# Which binder mutations suit a DUF5666 domain?

The target is a DUF5666 domain-containing protein, possibly one domain of a longer chain: MNLSRRILPVMLLLPAAAMAQQPARRGPNGGPVVTADGHPIELVLSGTTLTLFVSEENGRPMSSARANGRVTVQAAGQTATVTLAPAEPNRLVGTLAAPLAPGARVVFTGTLSDGHRVTARYVVE

The binder is an antibody Fv with a heavy chain (HC) and a light chain (LC), starting from: VH: EVQLVESGGGLVQPGGSLRLSCAASGFTISDYWMHWVRQAPGKGLEWVAAINPDSGNTYYADSVKGRFTISADTSKNTAYLQMNSLRAEDTAVYYCSRDDFLLTIDVWGQGTLVTVSS VL: DIQMTQSPSSLSASVGDRVTITCRASQDIYSRLAWYQQKPGKAPKLLIYSASSLQSGVPSRFSGSRSGTDFTLTISSLQPEDFATYYCQQDYKLAFTFGQGTKVEIK

Here is the predicted structure of the unmutated complex.
């Protein structure tokens, strides 16, 4: 074995052990909601489709027309980056190489339509 | 090794134009936001412009809007700043920079000096 | 848009001193604040991101903290190589804005 793996920033995400003992907060589309830098953001996973629903600080749906971003997925010691495309009215959508298993870590980084930069972290349940 | 190298600075008269180039090596610019930040002699840092090379979305400081255009050529791994209608207050060292979003701006070039003077 | 007010504009300190530089945002920016070091004739260098996270390769004597819209850079034991100007910068919203800088001089 002569391939060196890059040191992963695996400690960017904390284990979600505490969440296993409490109900996850769920959004209107059935996915977990994280308030990221003041913006509620819901993650929905369906097969290989990853969808983020973006909101204003007051929780109202926010247009994704000029929004952009990416998701970094960490699973099984591997890290992959998925670029998201806006899908109106308030979604950012990406395609995964494979469905995510429970315990995978998902980090969204994006710029919303009003120029706000947000980071949201999830652990797949 | 990760490096940004600016070029194209120089002396120009008011109302003139210059095009700055920022050659990136050791990484692919389409993976990062690219910025221009300037610093007038003896002064602080001022953000100028940004681009996401994948989406093409661009952003400008009010002081340069309509006069400057940021762009990127991913095939050459190079970002650009087209500066038109230059004014004396545009005199500065212009830094190209890479934005890792989580780290914010984590890599800077050494800068190129633009002097706007009669 | 978002003003970053940095203080002091300059300070003098001795090797080994604890140095504190502050930055106040004109509105809530959460933890989206970075600190840079710039030595004369050189480009800025990232020290702290996300208010308190230390960039790789930066000595542990540097630390950052946040209280509401007030942010602090601390150098726990000043070294001769820490002579520089320090800038805060918000990355909460484009356009990015910087504080005006703090020049740290070694006695």
């Amino acid at each position: 074995m002569n391939l060196s793996r890059r040191i992963l920033p695996v400690m960017l995400l904390l284990p979600a052990a505490a969440m296993a003992q409490q109900p996850a907060r769920r959004g209107p589309n059935g996915g977990p909601v994280v308030t990221a830098d003041g913006h509620p953001i819901e993650l929905v996973l369906s097969g290989t489709t990853l969808t983020l629903f973006v909101s204003e600080e007051n929780g109202r749906p926010m247009s994704s027309a000029r929004a952009n971003g990416r998701v970094t997925v960490q699973a099984a010691g591997q890290t992959a980056t998925v670029t998201l495309a806006p899908a109106e009215p308030n979604r950012l959508v990406g395609t995964l190489a494979a469905p995510l298993a429970p315990g995978a870590r998902v980090v969204f980084t994006g710029t919303l339509s009003d120029g706000h930069r947000v980071t949201a972290r999830y652990v797949v349940e | 090794e990760v490096q940004l190298v600016e070029s194209g600075g120089g002396l120009v008269q008011p109302g003139g134009s210059l095009r700055l180039s920022c050659a990136a090596s050791g990484f692919t610019i389409s993976d990062y936001w690219m910025h221009w930040v300037r610093q007038a002699p003896g002064k602080g840092l001022e953000w100028v412009a940004a681009i996401n090379p994948d989406s093409g979305n661009t952003y400008y400081a009010d002081s340069v809007k309509g006069r400057f255009t940021i762009s990127a050529d991913t095939s050459k791994n190079t970002a650009y700043l087209q500066m038109n209608s230059l004014r004396a207050e545009d005199t500065a060292v212009y830094y190209c920079s890479r934005d890792d979003f989580l780290l914010t701006i984590d890599v800077w070039g050494q800068g190129t000096l633009v002097t706007v003077s009669s | 848009d978002i003003q970053m007010t940095q203080s002091p504009s300059s300070l003098s300190a001795s090797v080994g001193d604890r140095v504190t530089i502050t930055c106040r945002a004109s509105q809530d920016i959460y933890s989206r604040l970075a600190w840079y070091q710039q030595k004369p004739g050189k480009a800025p260098k990232l020290l702290i991101y996300s208010a308190s996270s230390l960039q790789s390769g930066v000595p542990s004597r540097f630390s950052g903290s946040r209280s509401g819209t007030d942010f602090t850079l601390t150098i726990s034991s000043l070294q001769p190589e820490d002579f520089a100007t320090y800038y805060c910068q918000q990355d909460y919203k484009l356009a990015f804005t910087f504080g005006q800088g703090t020049k740290v001089e070694i006695k």

Where does the starting binder sit? It covers a strand-rich face of the target that includes T109, T111, H116, R117 and T119, along with the loop residues D37, G38 and E57. The face is mixed in charge: R70 and R117 are basic, while D37 and E57 are acidic. Residue numbers simply count along each chain.

How is binding judged here? Every structure and every outcome is computed, not measured in a laboratory.

Each mutant below is compared with the parent sequence, the best design up to that point.

## HC D100E / LC A95P

What happens when HC D100 in CDR-H3 gains one more carbon as glutamate, while LC A95 in CDR-L3 becomes a rigid proline? The mutant is predicted to bind much more weakly, so the parent sequence stays. Neither original residue has a steady target contact, and the mutant's model no longer settles on a convincing placement. The contacts don't explain this; proline stiffening the loop is one possibility.

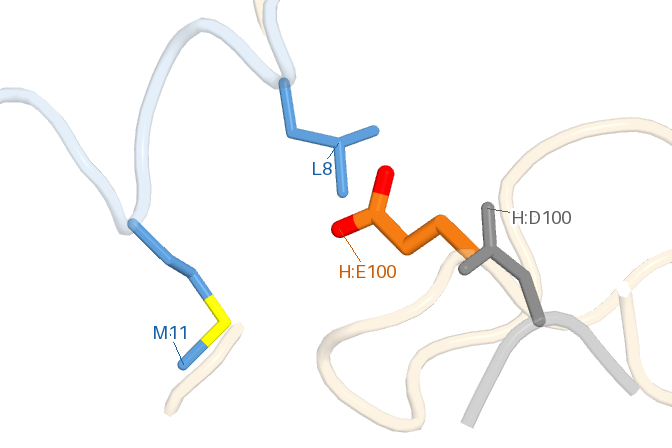
Close-up of HC D100E near target L8 and M11, with the old side chain gray, the new one orange and the target blue. Dashes in these pictures mark polar contacts in a single prediction; a bond that most other predictions lack is treated as absent in the text.

## HC D54Q / LC R32G

Can HC D54 in CDR-H2 give up its charge as glutamine while LC R32 in CDR-L1 loses its side chain as glycine? Predicted affinity is much lower, and the parent sequence is kept. D54 only grazes target T83, but R32 forms a salt bridge with D37 and lies against R117. Glycine can do neither, which probably contributes, though the two mutations aren't separated. The mutant has no reliable predicted placement.

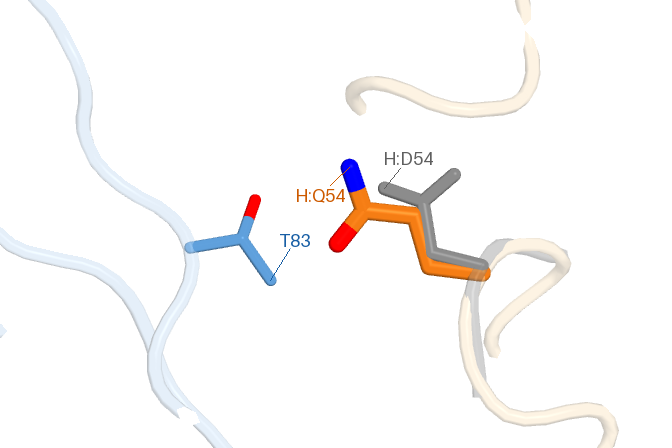
Close-up of HC D54Q, laid onto the earlier design's pose, with target T83.

## HC N57Y / HC L102I

What if HC N57 in CDR-H2 becomes a large aromatic tyrosine, and HC L102 in CDR-H3 becomes its isomer isoleucine? Predicted binding is improved, and this mutant becomes the parent sequence. N57 has only slight contact with target R66 and N68, whereas Y57 lies firmly against both. I102 keeps its contact with T119 but loses the one with T109. The backbone of HC S30 also gains a hydrogen bond to R70. The larger side chain at 57 may help, but the pair shares the credit.

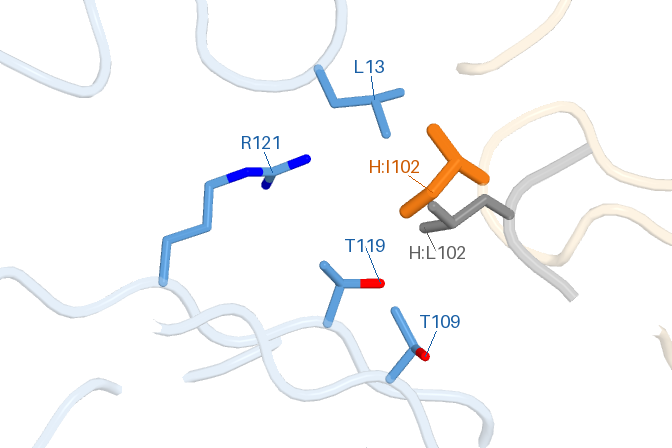
Close-up of HC L102I with target L13, T109, T119 and R121.

## LC R32Y / LC Y92L

Can LC R32 in CDR-L1 become an uncharged tyrosine while LC Y92 in CDR-L3 becomes a greasy leucine? The mutant is predicted to destabilize the complex severely, so the parent sequence remains. R32 pairs with target D37, and Y92 hydrogen-bonds to E57 and H116. Tyrosine cannot replace the salt bridge, nor leucine the side-chain hydrogen bonds, which likely matters on this polar patch. The predicted arrangement is no longer dependable.

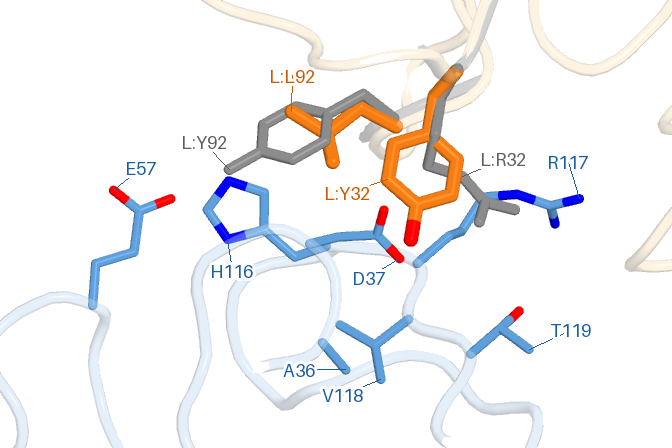
Close-up of LC R32Y and LC Y92L, laid onto the earlier design's pose, with target A36, D37, E57, H116, R117, V118 and T119.

## HC S30W / HC T58W

Do two tryptophans help, one replacing HC S30 in CDR-H1 and the other HC T58 in CDR-H2? Predicted affinity is lower, and the mutant is not carried forward. Both positions touch the target through their backbones, S30 to R70 and T58 to R66, and both hydrogen bonds survive. LC R32 even gains one to T119. The contacts therefore don't explain the loss; the bulky new side chains simply bring no recorded contact of their own.

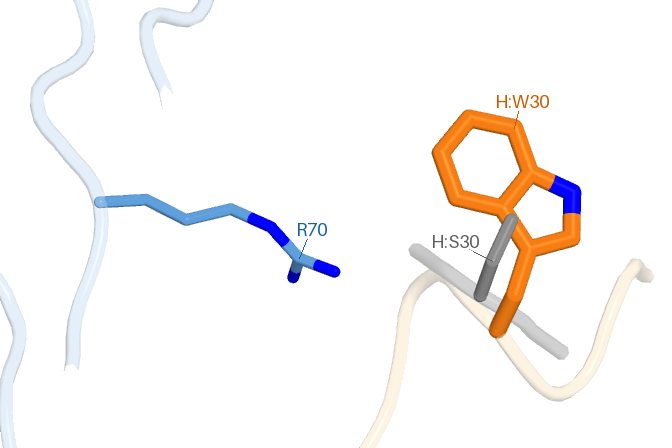
Close-up of HC S30W with target R70.

## HC D54N / HC D100G

What if HC D54 in CDR-H2 becomes asparagine, similar in size but neutral, and HC D100 in CDR-H3 becomes glycine? The mutant is predicted to bind far more weakly, leaving the parent sequence in place. In this parent, D54 forms a salt bridge with target R70 and a hydrogen bond to T83, while D100 has only a marginal contact with R6. Losing the negative charge opposite R70 is a plausible cause, but flexible G100 may contribute too. No trustworthy placement is predicted.

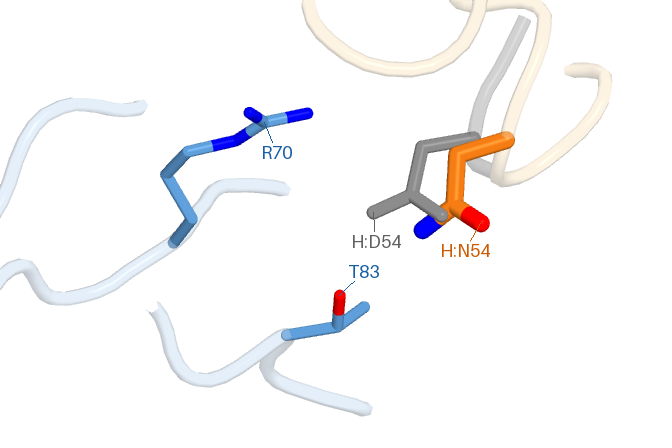
Close-up of HC D54N, laid onto the earlier design's pose, with target R70 and T83.

## LC D91W / LC F96Q

Can CDR-L3 accept a bulky tryptophan at LC D91 and a polar glutamine at LC F96? Predicted binding is greatly reduced, and the parent sequence holds. Both residues meet target R117: D91 through a backbone hydrogen bond, F96 through its aromatic ring. The mutant loses a confident predicted placement. Glutamine lacks the ring, and tryptophan removes a negative charge near R117, so either change could plausibly hurt.

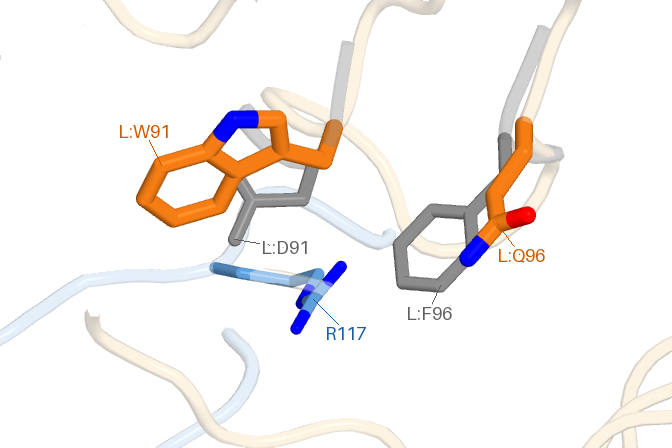
Close-up of LC D91W and LC F96Q with target R117.

## HC D31F / HC D54M

Would hydrophobic side chains do better, with phenylalanine at HC D31 in CDR-H1 and methionine at HC D54 in CDR-H2? The mutant is predicted to bind more weakly, so it is set aside. F31 keeps its backbone hydrogen bond to target R70 but loses contact with R6. M54 loses the salt bridge with R70 and the hydrogen bond to T83, and the S30 backbone bond to R70 goes as well. Replacing acids with neutral side chains beside arginines probably costs attraction.

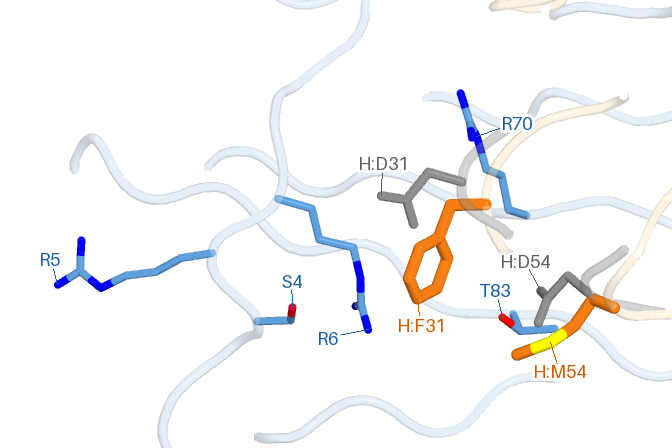
Close-up of HC D31F and HC D54M with target S4, R5, R6, R70 and T83.

## HC Y32Q / HC Y57L / LC Y92R

What do three changes do together: HC Y32 in CDR-H1 to glutamine, HC Y57 in CDR-H2 to leucine, and LC Y92 in CDR-L3 to arginine? The mutant is predicted to bind more tightly and becomes the parent sequence. The binder shifts on the target. Q32 gives up contact with R6, and L57 still touches R66 and N68. R92 gains a salt bridge with E57 and a hydrogen bond to the backbone of D37, while keeping its contacts with H116 and R117. In exchange, HC S30, N52 and D54 lose polar contacts. A positive charge facing E57 is a likely benefit, though not an isolated one.

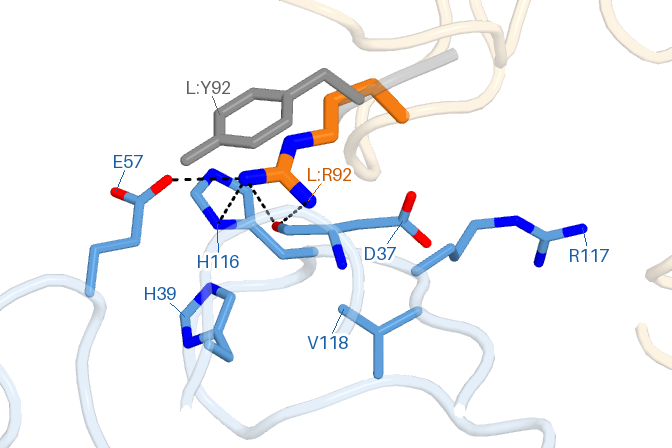
Close-up of LC Y92R with target D37, H39, E57, H116, R117 and V118.

## HC F101P / LC K93R

Does it matter if HC F101 in CDR-H3 becomes proline and LC K93 in CDR-L3 becomes arginine? Predicted binding is essentially unchanged, and the parent sequence is retained. P101 still touches target T109 but loses G110 and R117, while R93 keeps the contacts with G115 and H116. LC R32 gains contacts with V118 and T119, and the HC D31 backbone bond to R70 disappears. These gains and losses may offset each other.

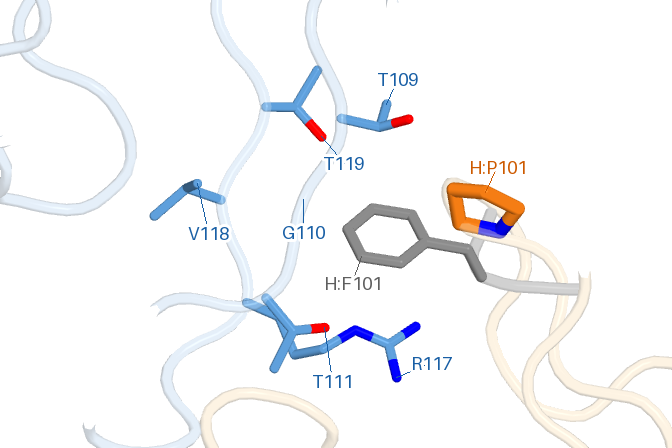
Close-up of HC F101P with target T109, G110, T111, R117, V118 and T119.

## LC Y30K / LC F96Q

Can LC Y30 in CDR-L1 become a charged lysine while LC F96 in CDR-L3 becomes glutamine? Predicted affinity is lower, and the parent sequence stays. K30 gains a salt bridge with target E57 but loses its contacts with G38. Q96 keeps only a trace of the contact F96 makes with R117. Gains elsewhere, including an HC D100 salt bridge with R6, don't rescue the mutant. Since LC R92 already pairs with E57, a second positive charge there may add little.

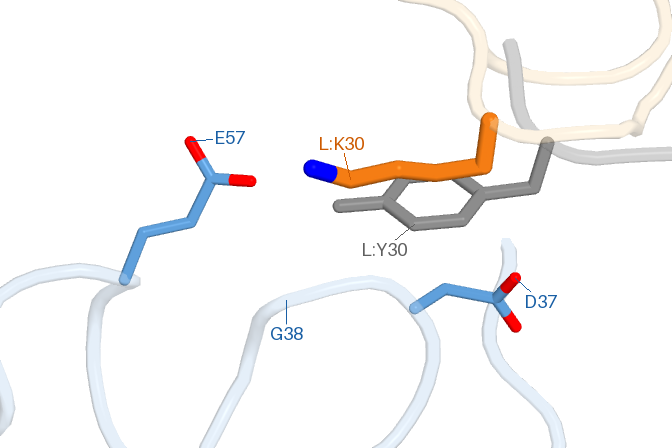
Close-up of LC Y30K with target D37, G38 and E57.

## HC I29L / HC L57N

What if HC I29 in CDR-H1 becomes leucine and HC L57 in CDR-H2 returns to the starting asparagine? Predicted binding is improved, and this mutant is the new parent sequence. Residue 29 has no steady target contact before or after, and N57 gives up those with R66 and N68. The binder shifts again: HC N52 bonds to N68, HC D54 pairs with R70, and HC I102 touches T109. Contacts from HC W33, T58 and Y59 are lost. The recovered polar contacts may outweigh them, but which mutation drives the shift is unclear.

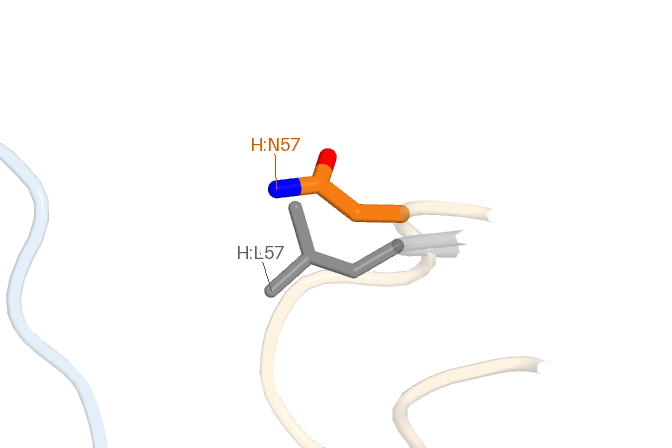
Close-up of HC L57N, with the old binder laid onto the new pose and no target residue close enough to be drawn.

## LC R32N / LC K93L

Can the light chain lose two positive charges, with asparagine at LC R32 in CDR-L1 and leucine at LC K93 in CDR-L3? The mutant is predicted to bind much more weakly, and the parent sequence is unchanged. R32 holds target D37 by a salt bridge and T119 by a hydrogen bond; K93 lies against H116. Neutral N32 cannot form that salt bridge, a likely part of the problem. The model finds no dependable placement.

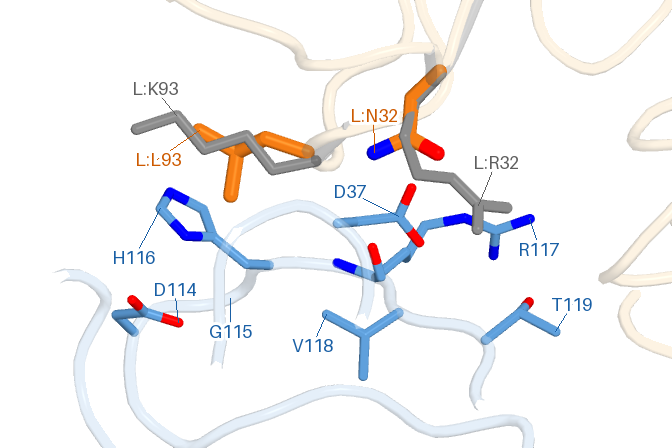
Close-up of LC R32N and LC K93L, laid onto the earlier design's pose, with target D37, D114, G115, H116, R117, V118 and T119.

## HC N52H / LC Y30F / LC F96L

What follows when HC N52 in CDR-H2 becomes histidine, LC Y30 in CDR-L1 loses only its hydroxyl as phenylalanine, and LC F96 in CDR-L3 becomes leucine? The mutant is predicted to destabilize the complex, so the parent sequence continues. H52 touches target N68 without the former hydrogen bond, F30 loses its bond to E57, and L96 barely reaches R117. New contacts from HC W33, N57 and F101 don't compensate. Lost polar and aromatic contacts are a reasonable explanation, with no single culprit.

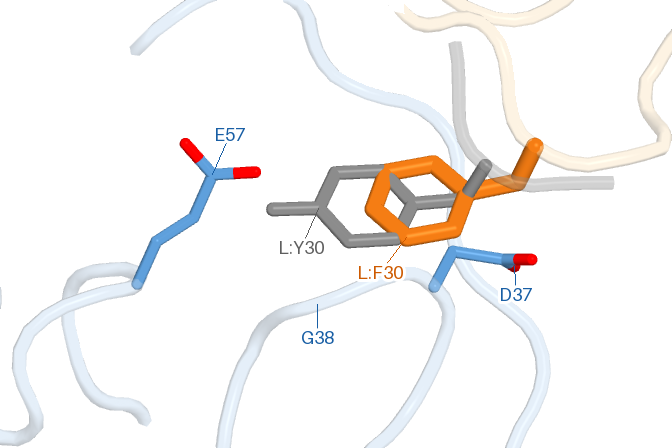
Close-up of LC Y30F with target D37, G38 and E57.

## LC Y30L / LC D91E / LC F96N

How does the light chain fare with leucine at LC Y30 in CDR-L1, and glutamate at LC D91 and asparagine at LC F96 in CDR-L3? Predicted affinity is far lower, and the parent sequence is kept. Y30 bonds to target E57, D91 forms a salt bridge with R117, and F96 rests on R117. Glutamate keeps the charge, but leucine and asparagine both lose an aromatic ring, which may weaken the site. The mutant has no convincing predicted placement.

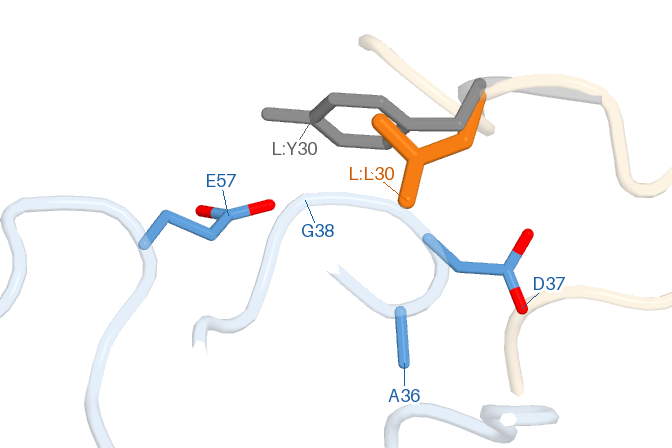
Close-up of LC Y30L, laid onto the earlier design's pose, with target A36, D37, G38 and E57.

## LC R32K / LC R92K

Is any positive charge enough, with lysine replacing both LC R32 in CDR-L1 and LC R92 in CDR-L3? The mutant is predicted to bind more weakly, and the parent sequence stands. Both salt bridges persist, K32 with target D37 and K92 with E57. What disappears is the R32 bond to T119, the R92 bond to the D37 backbone, and the LC Y30 bond to E57. Arginine's greater hydrogen-bonding capacity probably matters here.

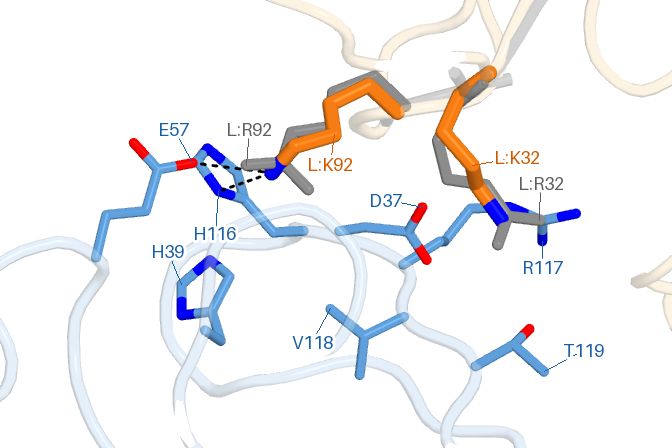
Close-up of LC R92K and LC R32K with target D37, H39, E57, H116, R117, V118 and T119.

## What does this target want from a binder?

The best design overall is the HC I29L/HC L57N mutant, predicted to bind far more tightly than the start: VH: EVQLVESGGGLVQPGGSLRLSCAASGFTLSDQWMHWVRQAPGKGLEWVAAINPDSGNTYYADSVKGRFTISADTSKNTAYLQMNSLRAEDTAVYYCSRDDFILTIDVWGQGTLVTVSS VL: DIQMTQSPSSLSASVGDRVTITCRASQDIYSRLAWYQQKPGKAPKLLIYSASSLQSGVPSRFSGSRSGTDFTLTISSLQPEDFATYYCQQDRKLAFTFGQGTKVEIK

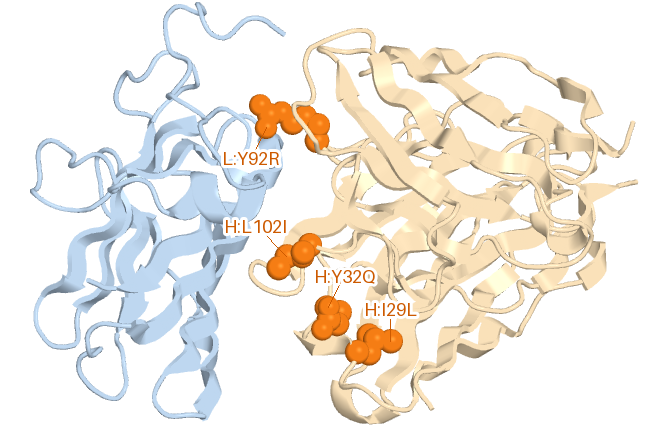
The whole final complex, with the target pale blue, the binder pale orange, and side chains that differ from the start as orange spheres.

Which positions carry the interface? The predictions favor arginine at LC 32 and LC 92, facing D37 and E57. Every replacement of R32 accompanies a loss, and lysine at both positions falls short despite keeping the charge. Opposite the basic residues, they favor aspartate at HC 54, near R70, and at LC 91, near R117. HC D99 also pairs with R117, but it is never varied.

Where do rings belong? Tyrosine at LC 30 and phenylalanine at LC 96 look best, since every substitute tried appears in a weaker mutant. HC 57 is more forgiving: tyrosine, leucine and asparagine each appear in an improved design.

What should be avoided? The predictions disfavor neutral side chains at LC 32 and HC 54, and loss of the ring at LC 96. Changes at HC D100 also accompany large losses, without a clear reason from contacts. Because mutations are always tested together, these remain leanings rather than proven effects of single residues.